# Mutating a minibinder against a bacterial peptidoglycan-binding protein

The target is a bacterial peptidoglycan-binding protein, or possibly one domain of it.

Target sequence: MDWRVAKALLTLKDQVNARAPRRSKASDGTIGDAAHASRSSDHNPWISDGRQGVVTAMDITHDPNGGCDANALAEAIRASKDKRVKYIIWNRRIASSAPKDGQPAWAWRPYSGRNPHNHHVHISVGTEKADYDSTAPWAI

Starting binder, 63 residues with three helices: SVIARMSQAELDELERQFRELFEQMYRDGPTPQHFRDIRRFREENDLDYEDLFRLEENYRKSQ

Predicted structure:
Amino acid sequence: MDWRVAKALLTLKDQVNARAPRRSKASDGTIGDAAHASRSSDHNPWISDGRQGVVTAMDITHDPNGGCDANALAEAIRASKDKRVKYIIWNRRIASSAPKDGQPAWAWRPYSGRNPHNHHVHISVGTEKADYDSTAPWAI
Amino acid sequence: SVIARMSQAELDELERQFRELFEQMYRDGPTPQHFRDIRRFREENDLDYEDLFRLEENYRKSQ
């Protein structure tokens, strides 16, 4: 079975790359990136589109000197309330597009996973095709 | 999250079941049955996709 990255995430990556063409990609990650020793950012597809597994999460390296400040990127996406987002993890915090753990949608909550996500921002998109394959521009 | 309310024994068993599912997928590649098994696992344990990511992260870190 073939695997692919959701088009919404490819659109995000293309926008970030166009804005910061010389950024480090040392901590970028999707599924199967063993050559870069992806930390907790390698993702198996949890959903399929026909016979193809779909990766709905992506890591983007924090490289402020190279023009990609992951803190600013995370906040821009969170503030946009983009309906394609399921959750964002950055620097020991997680924000979800829906209320969770007694907190409203889009509020930062503590993230206690073993990777603090301080070398990259993690973005996950929704599991409906209209969301994960939307190529609409991101407000970043 | 449902994981936050689990006893350690419940969490240990959940992580054991997740490991078996993940290792099948890693070894054999995803199949239509694997996606059905993931859906069942998530639904039977009231997990969302944040919970699944957390389980995957903990598994990878333990290797």

The site on the target spans a loop around W46, a neighbouring surface formed by Y87, I89, H117 and H122, and loops carrying positively charged K100, R109 and R114.

All structures and outcomes here are computed rather than measured, with mutations judged by how the predicted interfaces compare. Each round mutates the running best, initially the starting binder.

## Round 1: Y49M/F53T

In binder helix 3, Y49 rests against target W46, K86 and T127, and F53 against target H43, Y87, I89, H117 and H122. What happens when methionine and threonine replace these rings?

Result: The variant scores below the running best and cannot be placed reliably. Lost aromatic packing at either position may be responsible.

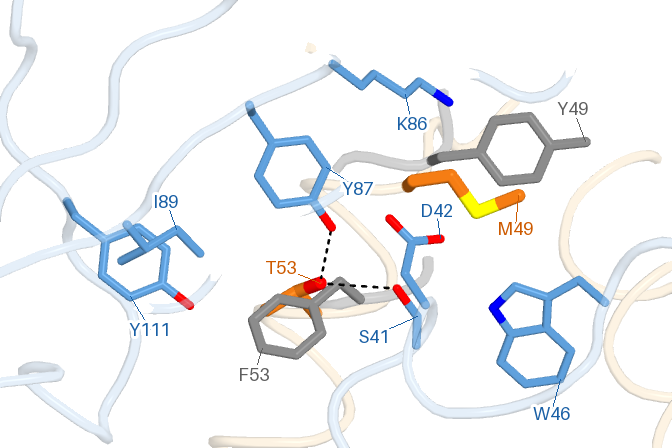
Y49M/F53T near target W46, Y87 and I89, with old side chains gray, new ones orange and target residues blue. Dashes in these pictures mark polar contacts in a single prediction; some don't hold up in repeat predictions, and the text doesn't count them.

## Round 2: F35I/F53N

F35, in binder helix 2, contacts target M1, P45, W46, I47, S48 and G53, while binder F53 covers the surface around target I89. How do isoleucine and polar asparagine compare?

Result: The pair scores below the running best. Its placement is uncertain, but both smaller side chains probably cover less nonpolar surface.

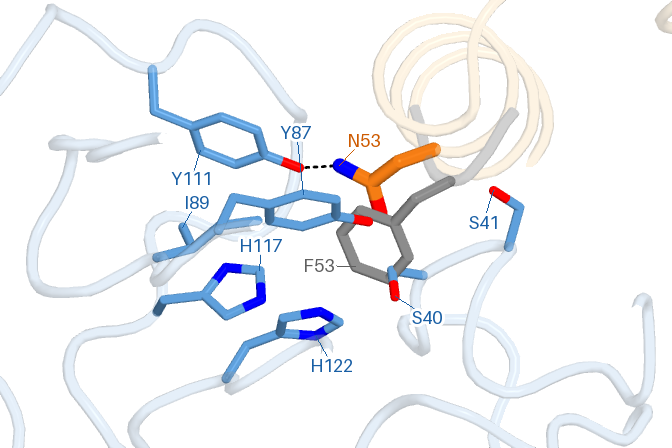
F53N beside target Y87, I89, H117 and H122.

## Round 3: K61E

Near the end of helix 3, binder K61 lies against target R114 and N115. What does reversing its charge do?

Result: K61E scores far above the running best and is carried forward. E61 still touches target R114, while binder R54 and R60 gain contacts with target Y111 and S40, respectively. No salt bridge appears at E61, but replacing repulsion from the arginine with attraction is a likely explanation.

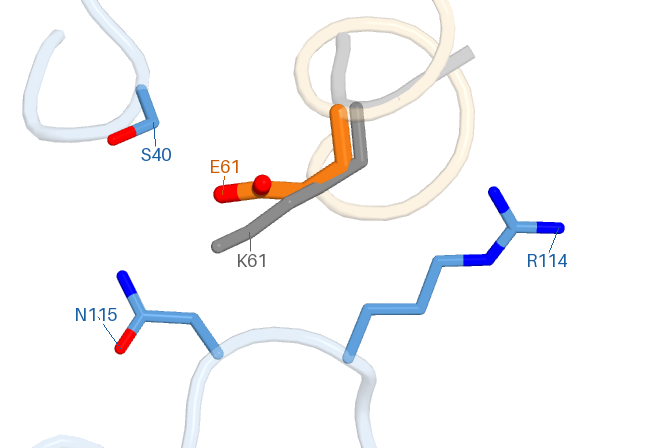
K61E with target S40, R114 and N115.

## Round 4: P30D/F53W

Binder loop residue P30 touches target M1 and W3, and binder F53 meets target Y87, I89, H117 and H122. How do an acid and a larger ring fare?

Result: This design scores far below the running best, with no dependable pose. Charge beside nonpolar residues, crowding by tryptophan, or both could contribute.

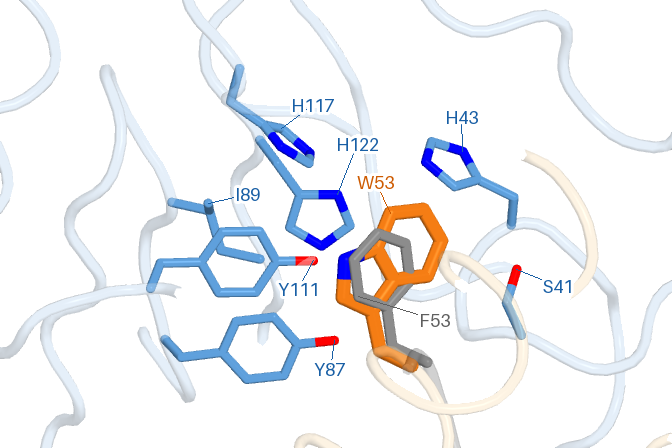
F53W among target H43, Y87, I89 and H122.

## Round 5: F22M/Y26R

In binder helix 1, F22 contacts target A37, N44 and W46, and Y26 contacts target A34, A35 and A37. What follows when flexible chains replace both rings?

Result: The combination scores above the running best, and both mutations are kept. M22 touches only target W46, R26 has no stable partner, and binder E57 gains a hydrogen bond to the target N115 backbone. These contacts do not clearly explain the gain.

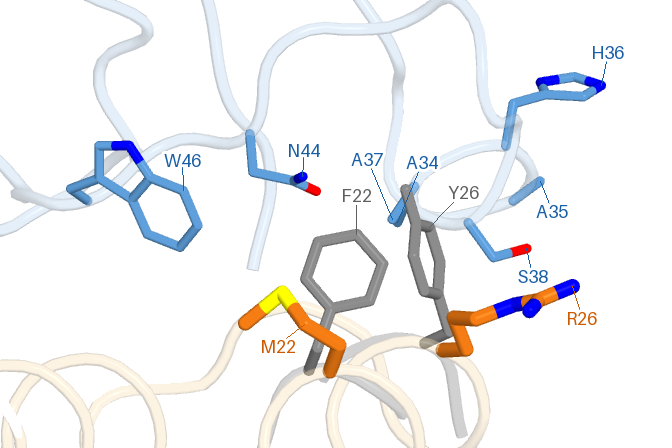
F22M/Y26R near target A34, A37, N44 and W46.

## Round 6: F35V/L52M

Binder F35 spreads across the target's W46 loop, and L52, in binder helix 3, touches W46 itself. What is the effect of valine and methionine, both still nonpolar?

Result: Together they score far below the running best. M52 retains its contact, but V35 reaches only target M1 and I47. Valine may be too small, although its effect is not isolated.

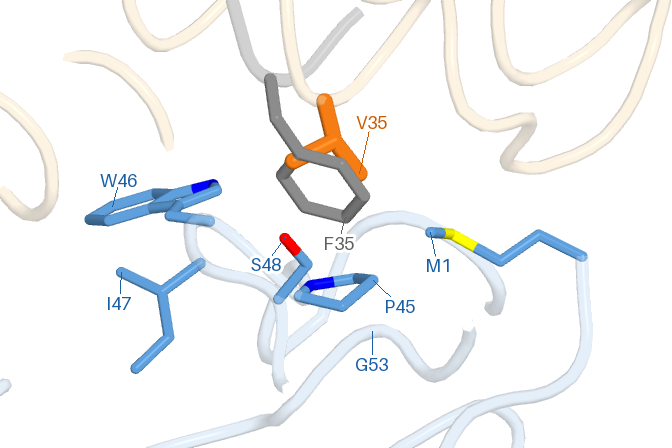
F35V with target M1, P45, W46 and I47.

## Round 7: E57D/R60K

In binder helix 3, E57 hydrogen-bonds to target Y111, H117 and the backbone of R114 and N115. Binder R60 bonds to the target D42 backbone. What if both shorten but keep their charges?

Result: The variant scores below the running best. Of those bonds, only the one to Y111 survives, and K60 merely grazes the target. Despite new bonds elsewhere, reach and geometry seem to matter beyond charge.

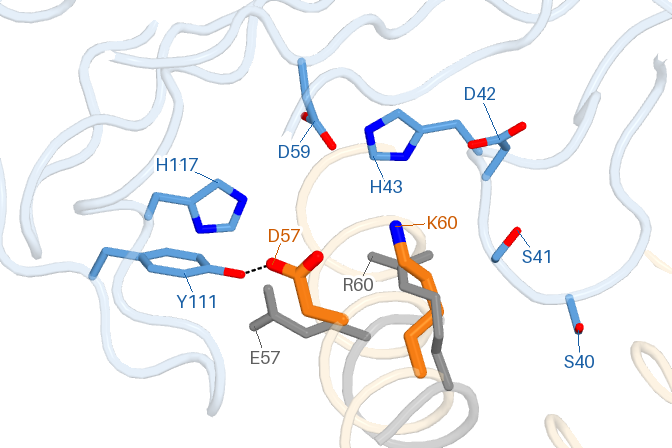
E57D/R60K near target D42, Y111 and H117.

## Round 8: I38L/E57D

I38, in binder helix 2, leans on target W46, while binder E57 links target Y111 and H117. How does aspartate fare when paired with I38L?

Result: This pairing scores below the running best. L38 still meets target W46, but D57 again misses target H117, suggesting that aspartate is too short.

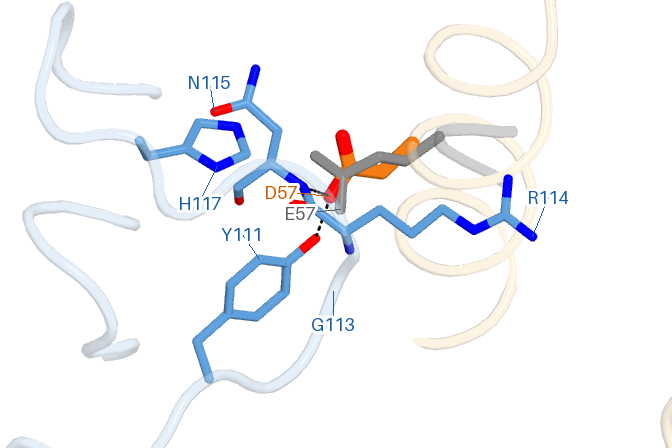
E57D beside target Y111, N115 and H117.

## Round 9: Y49G

Binder Y49 sits against target W46 and T127. What does removing its side chain do?

Result: Y49G scores far below the running best, and its position on the target is unresolved. Glycine probably sacrifices packing and may also loosen helix 3.

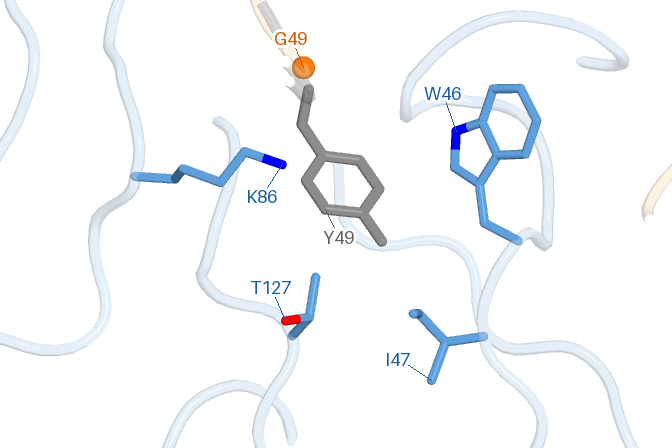
Y49G with target W46, K86 and T127.

## Round 10: E50K

E50, in binder helix 3, forms salt bridges with target K100 and R109, hydrogen-bonds to S96 and touches Y87 and I94. What comes of this charge reversal?

Result: Lysine scores far below the running best. No reliable pose emerges, but repulsion from target K100 and R109 is the likely cause.

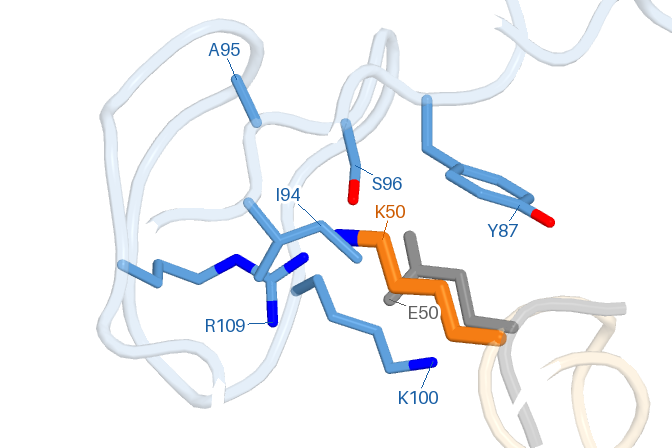
E50K, laid onto the earlier design's pose, near target S96, K100 and R109.

## Round 11: F35W/E61W

Binder F35 nestles against the target's W46 loop, and binder E61 adjoins target R114. How does tryptophan do at both positions?

Result: The design scores far below the running best and has no trustworthy placement. W35 may crowd the loop, while W61 gives up a potentially helpful negative charge.

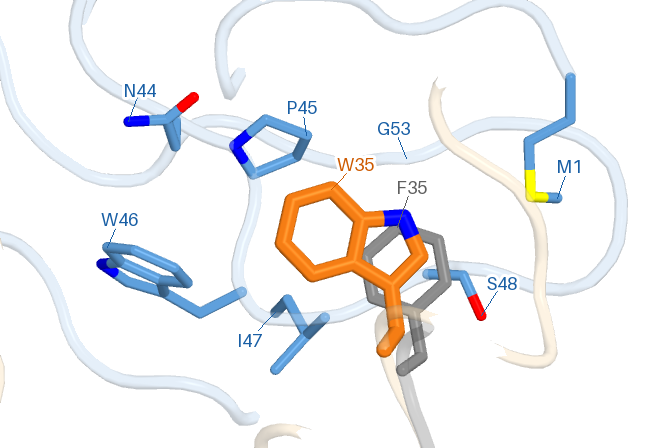
F35W, laid onto the earlier design's pose, near target M1, P45, W46 and I47.

## Round 12: E50D/L52D

Binder E50 pairs with target K100 and R109, and binder L52 touches target W46. What happens when each becomes aspartate?

Result: The double mutant scores far below the running best, leaving its contacts uncertain. D50 may fall short of its partners, and D52 would put charge against an aromatic ring.

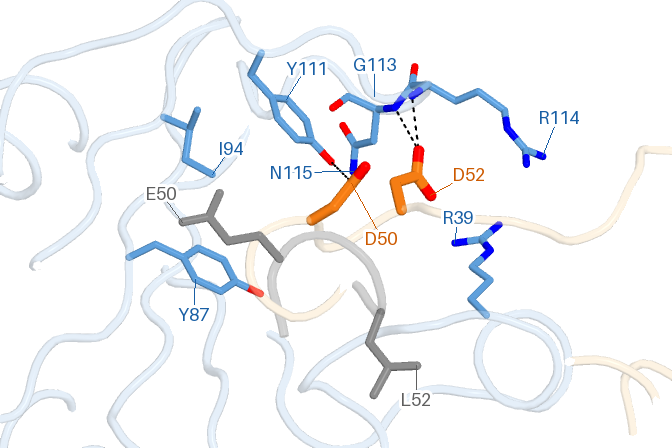
E50D/L52D with target Y87, I94, Y111 and R114.

## Round 13: F53W

Binder F53 lies against target Y87, I89, H117 and H122. What does tryptophan do on its own?

Result: F53W scores far below the running best. The larger ring reaches target H43 and Y111 but loses H117, and binder R54 and E57 lose contacts nearby. Its bulk appears to disturb the fit of helix 3.

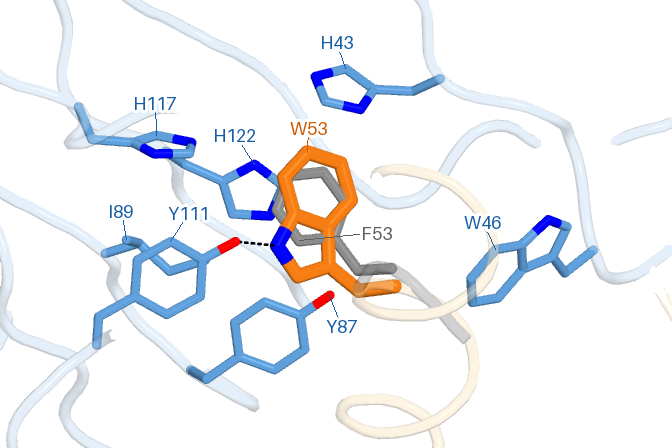
F53W among target H43, Y87, Y111 and H117.

## Round 14: F53L/R60M

Binder F53 faces target I89 and its aromatic neighbours, while binder R60 bonds to the target D42 backbone. How do leucine and methionine compare?

Result: They score far below the running best, without a settled pose. Leucine lacks a flat ring and methionine cannot donate arginine's hydrogen bond, so either could be responsible.

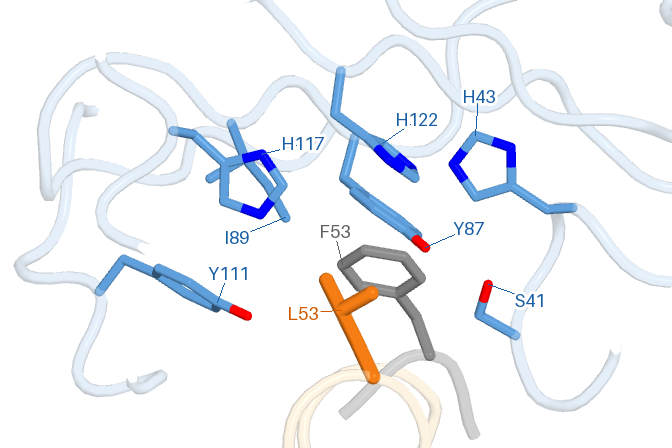
F53L beside target Y87, I89, H117 and H122.

## Round 15: P30Y/H34Y

Binder P30 touches target M1 and W3 and shares a backbone hydrogen bond with M1. H34, in binder helix 2, has no consistent target partner. What do tyrosines bring here?

Result: The pair scores far above the running best and replaces it. Y30 keeps the backbone bond, lies against target W3, N44 and P45, and hydrogen-bonds to N44. Y34 bonds to the target P45 backbone. Together these additions probably outweigh contacts lost by binder M22, M25 and E57.

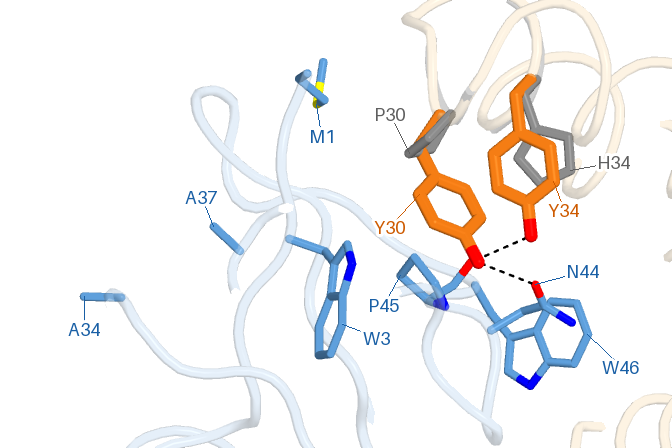
P30Y/H34Y near target M1, W3, N44 and P45.

## Round 16: F18I/E56L

F18, in binder helix 1, touches target W46. E56, in binder helix 3, contacts target H43, N44 and W46, bonding to N44's side chain and backbone. How do branched nonpolar replacements fare?

Result: This variant scores far below the running best. I18 makes no lasting contact, and L56 touches target S41 and W46 without bonding to N44. Both losses plausibly contribute.

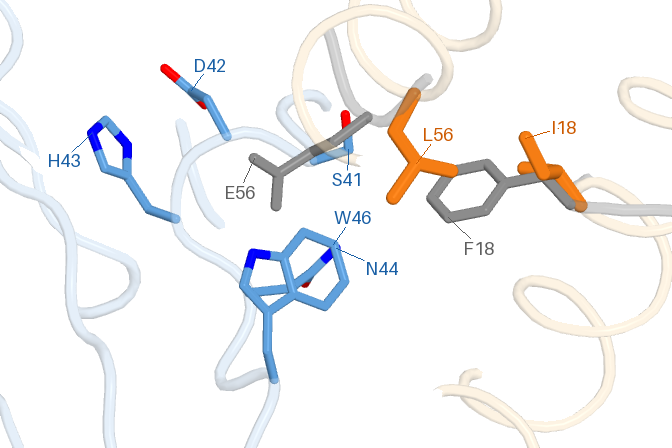
F18I/E56L with target S41, H43, N44 and W46.

## Round 17: F35N/S62D

Binder F35 covers the target's W46 loop, while S62, in binder helix 3, only brushes target R114. What follows from an amide and an acid?

Result: The combination scores far below the running best. N35 hydrogen-bonds to target S48 and D62 forms a salt bridge with target R114, but the ring's packing disappears, as do the bonds from binder Y30 and Y34 to target N44 and P45. The new polar contacts apparently cannot compensate.

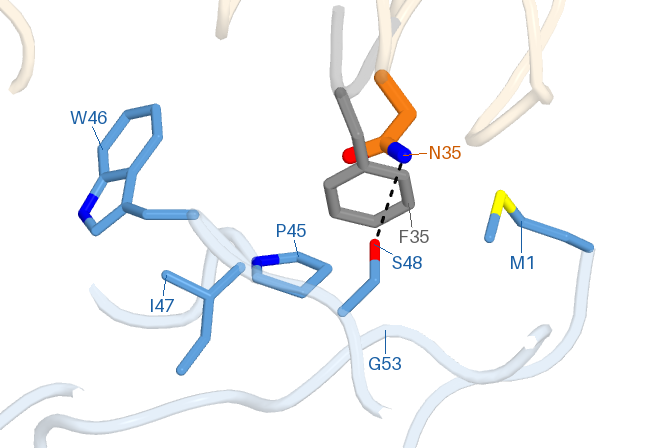
F35N beside target P45, W46, I47 and S48.

## The overall best design

The round 15 design, carrying F22M/Y26R/P30Y/H34Y/K61E, is the overall best. It scores far above the start, and its interface is confidently predicted.

Final sequence: SVIARMSQAELDELERQFRELMEQMRRDGYTPQYFRDIRRFREENDLDYEDLFRLEENYRESQ

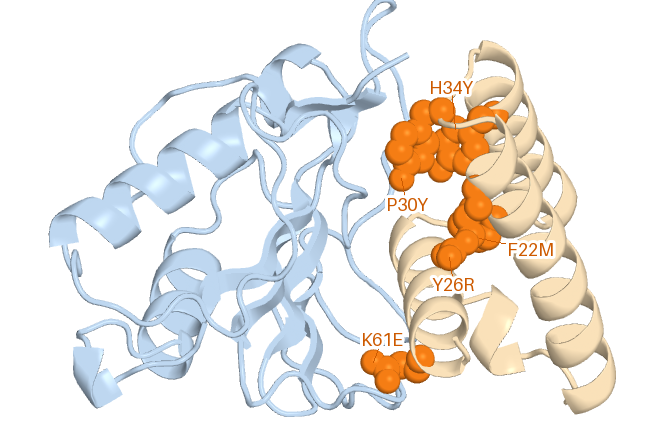
The final complex, with the target pale blue, the binder pale orange and side chains that differ from the start as orange spheres.

## What this target wants from a binder

The predictions favor phenylalanine at binder position 35, against the target's W46 loop, and at 53, against target I89, H117 and H122. Binder F18, I38, Y49 and L52 supply aromatic or nonpolar packing around target W46. Tyrosines at binder positions 30 and 34, tested only together, add hydrogen bonds to that loop.

Among polar residues, the predictions favor glutamates along binder helix 3: E50 facing target K100 and R109, E56 facing N44, E57 facing Y111 and H117, and E61 facing R114. Binder R60 reaches the target D42 backbone.

For predicted binding, the clearest things to avoid are lysine at binder position 50 or 61, glycine at 49 and tryptophan at 53. Paired mutations also argue, less directly, against shortening E50 or E57, making E56 nonpolar, or replacing F35 or F53 with any alternative tried.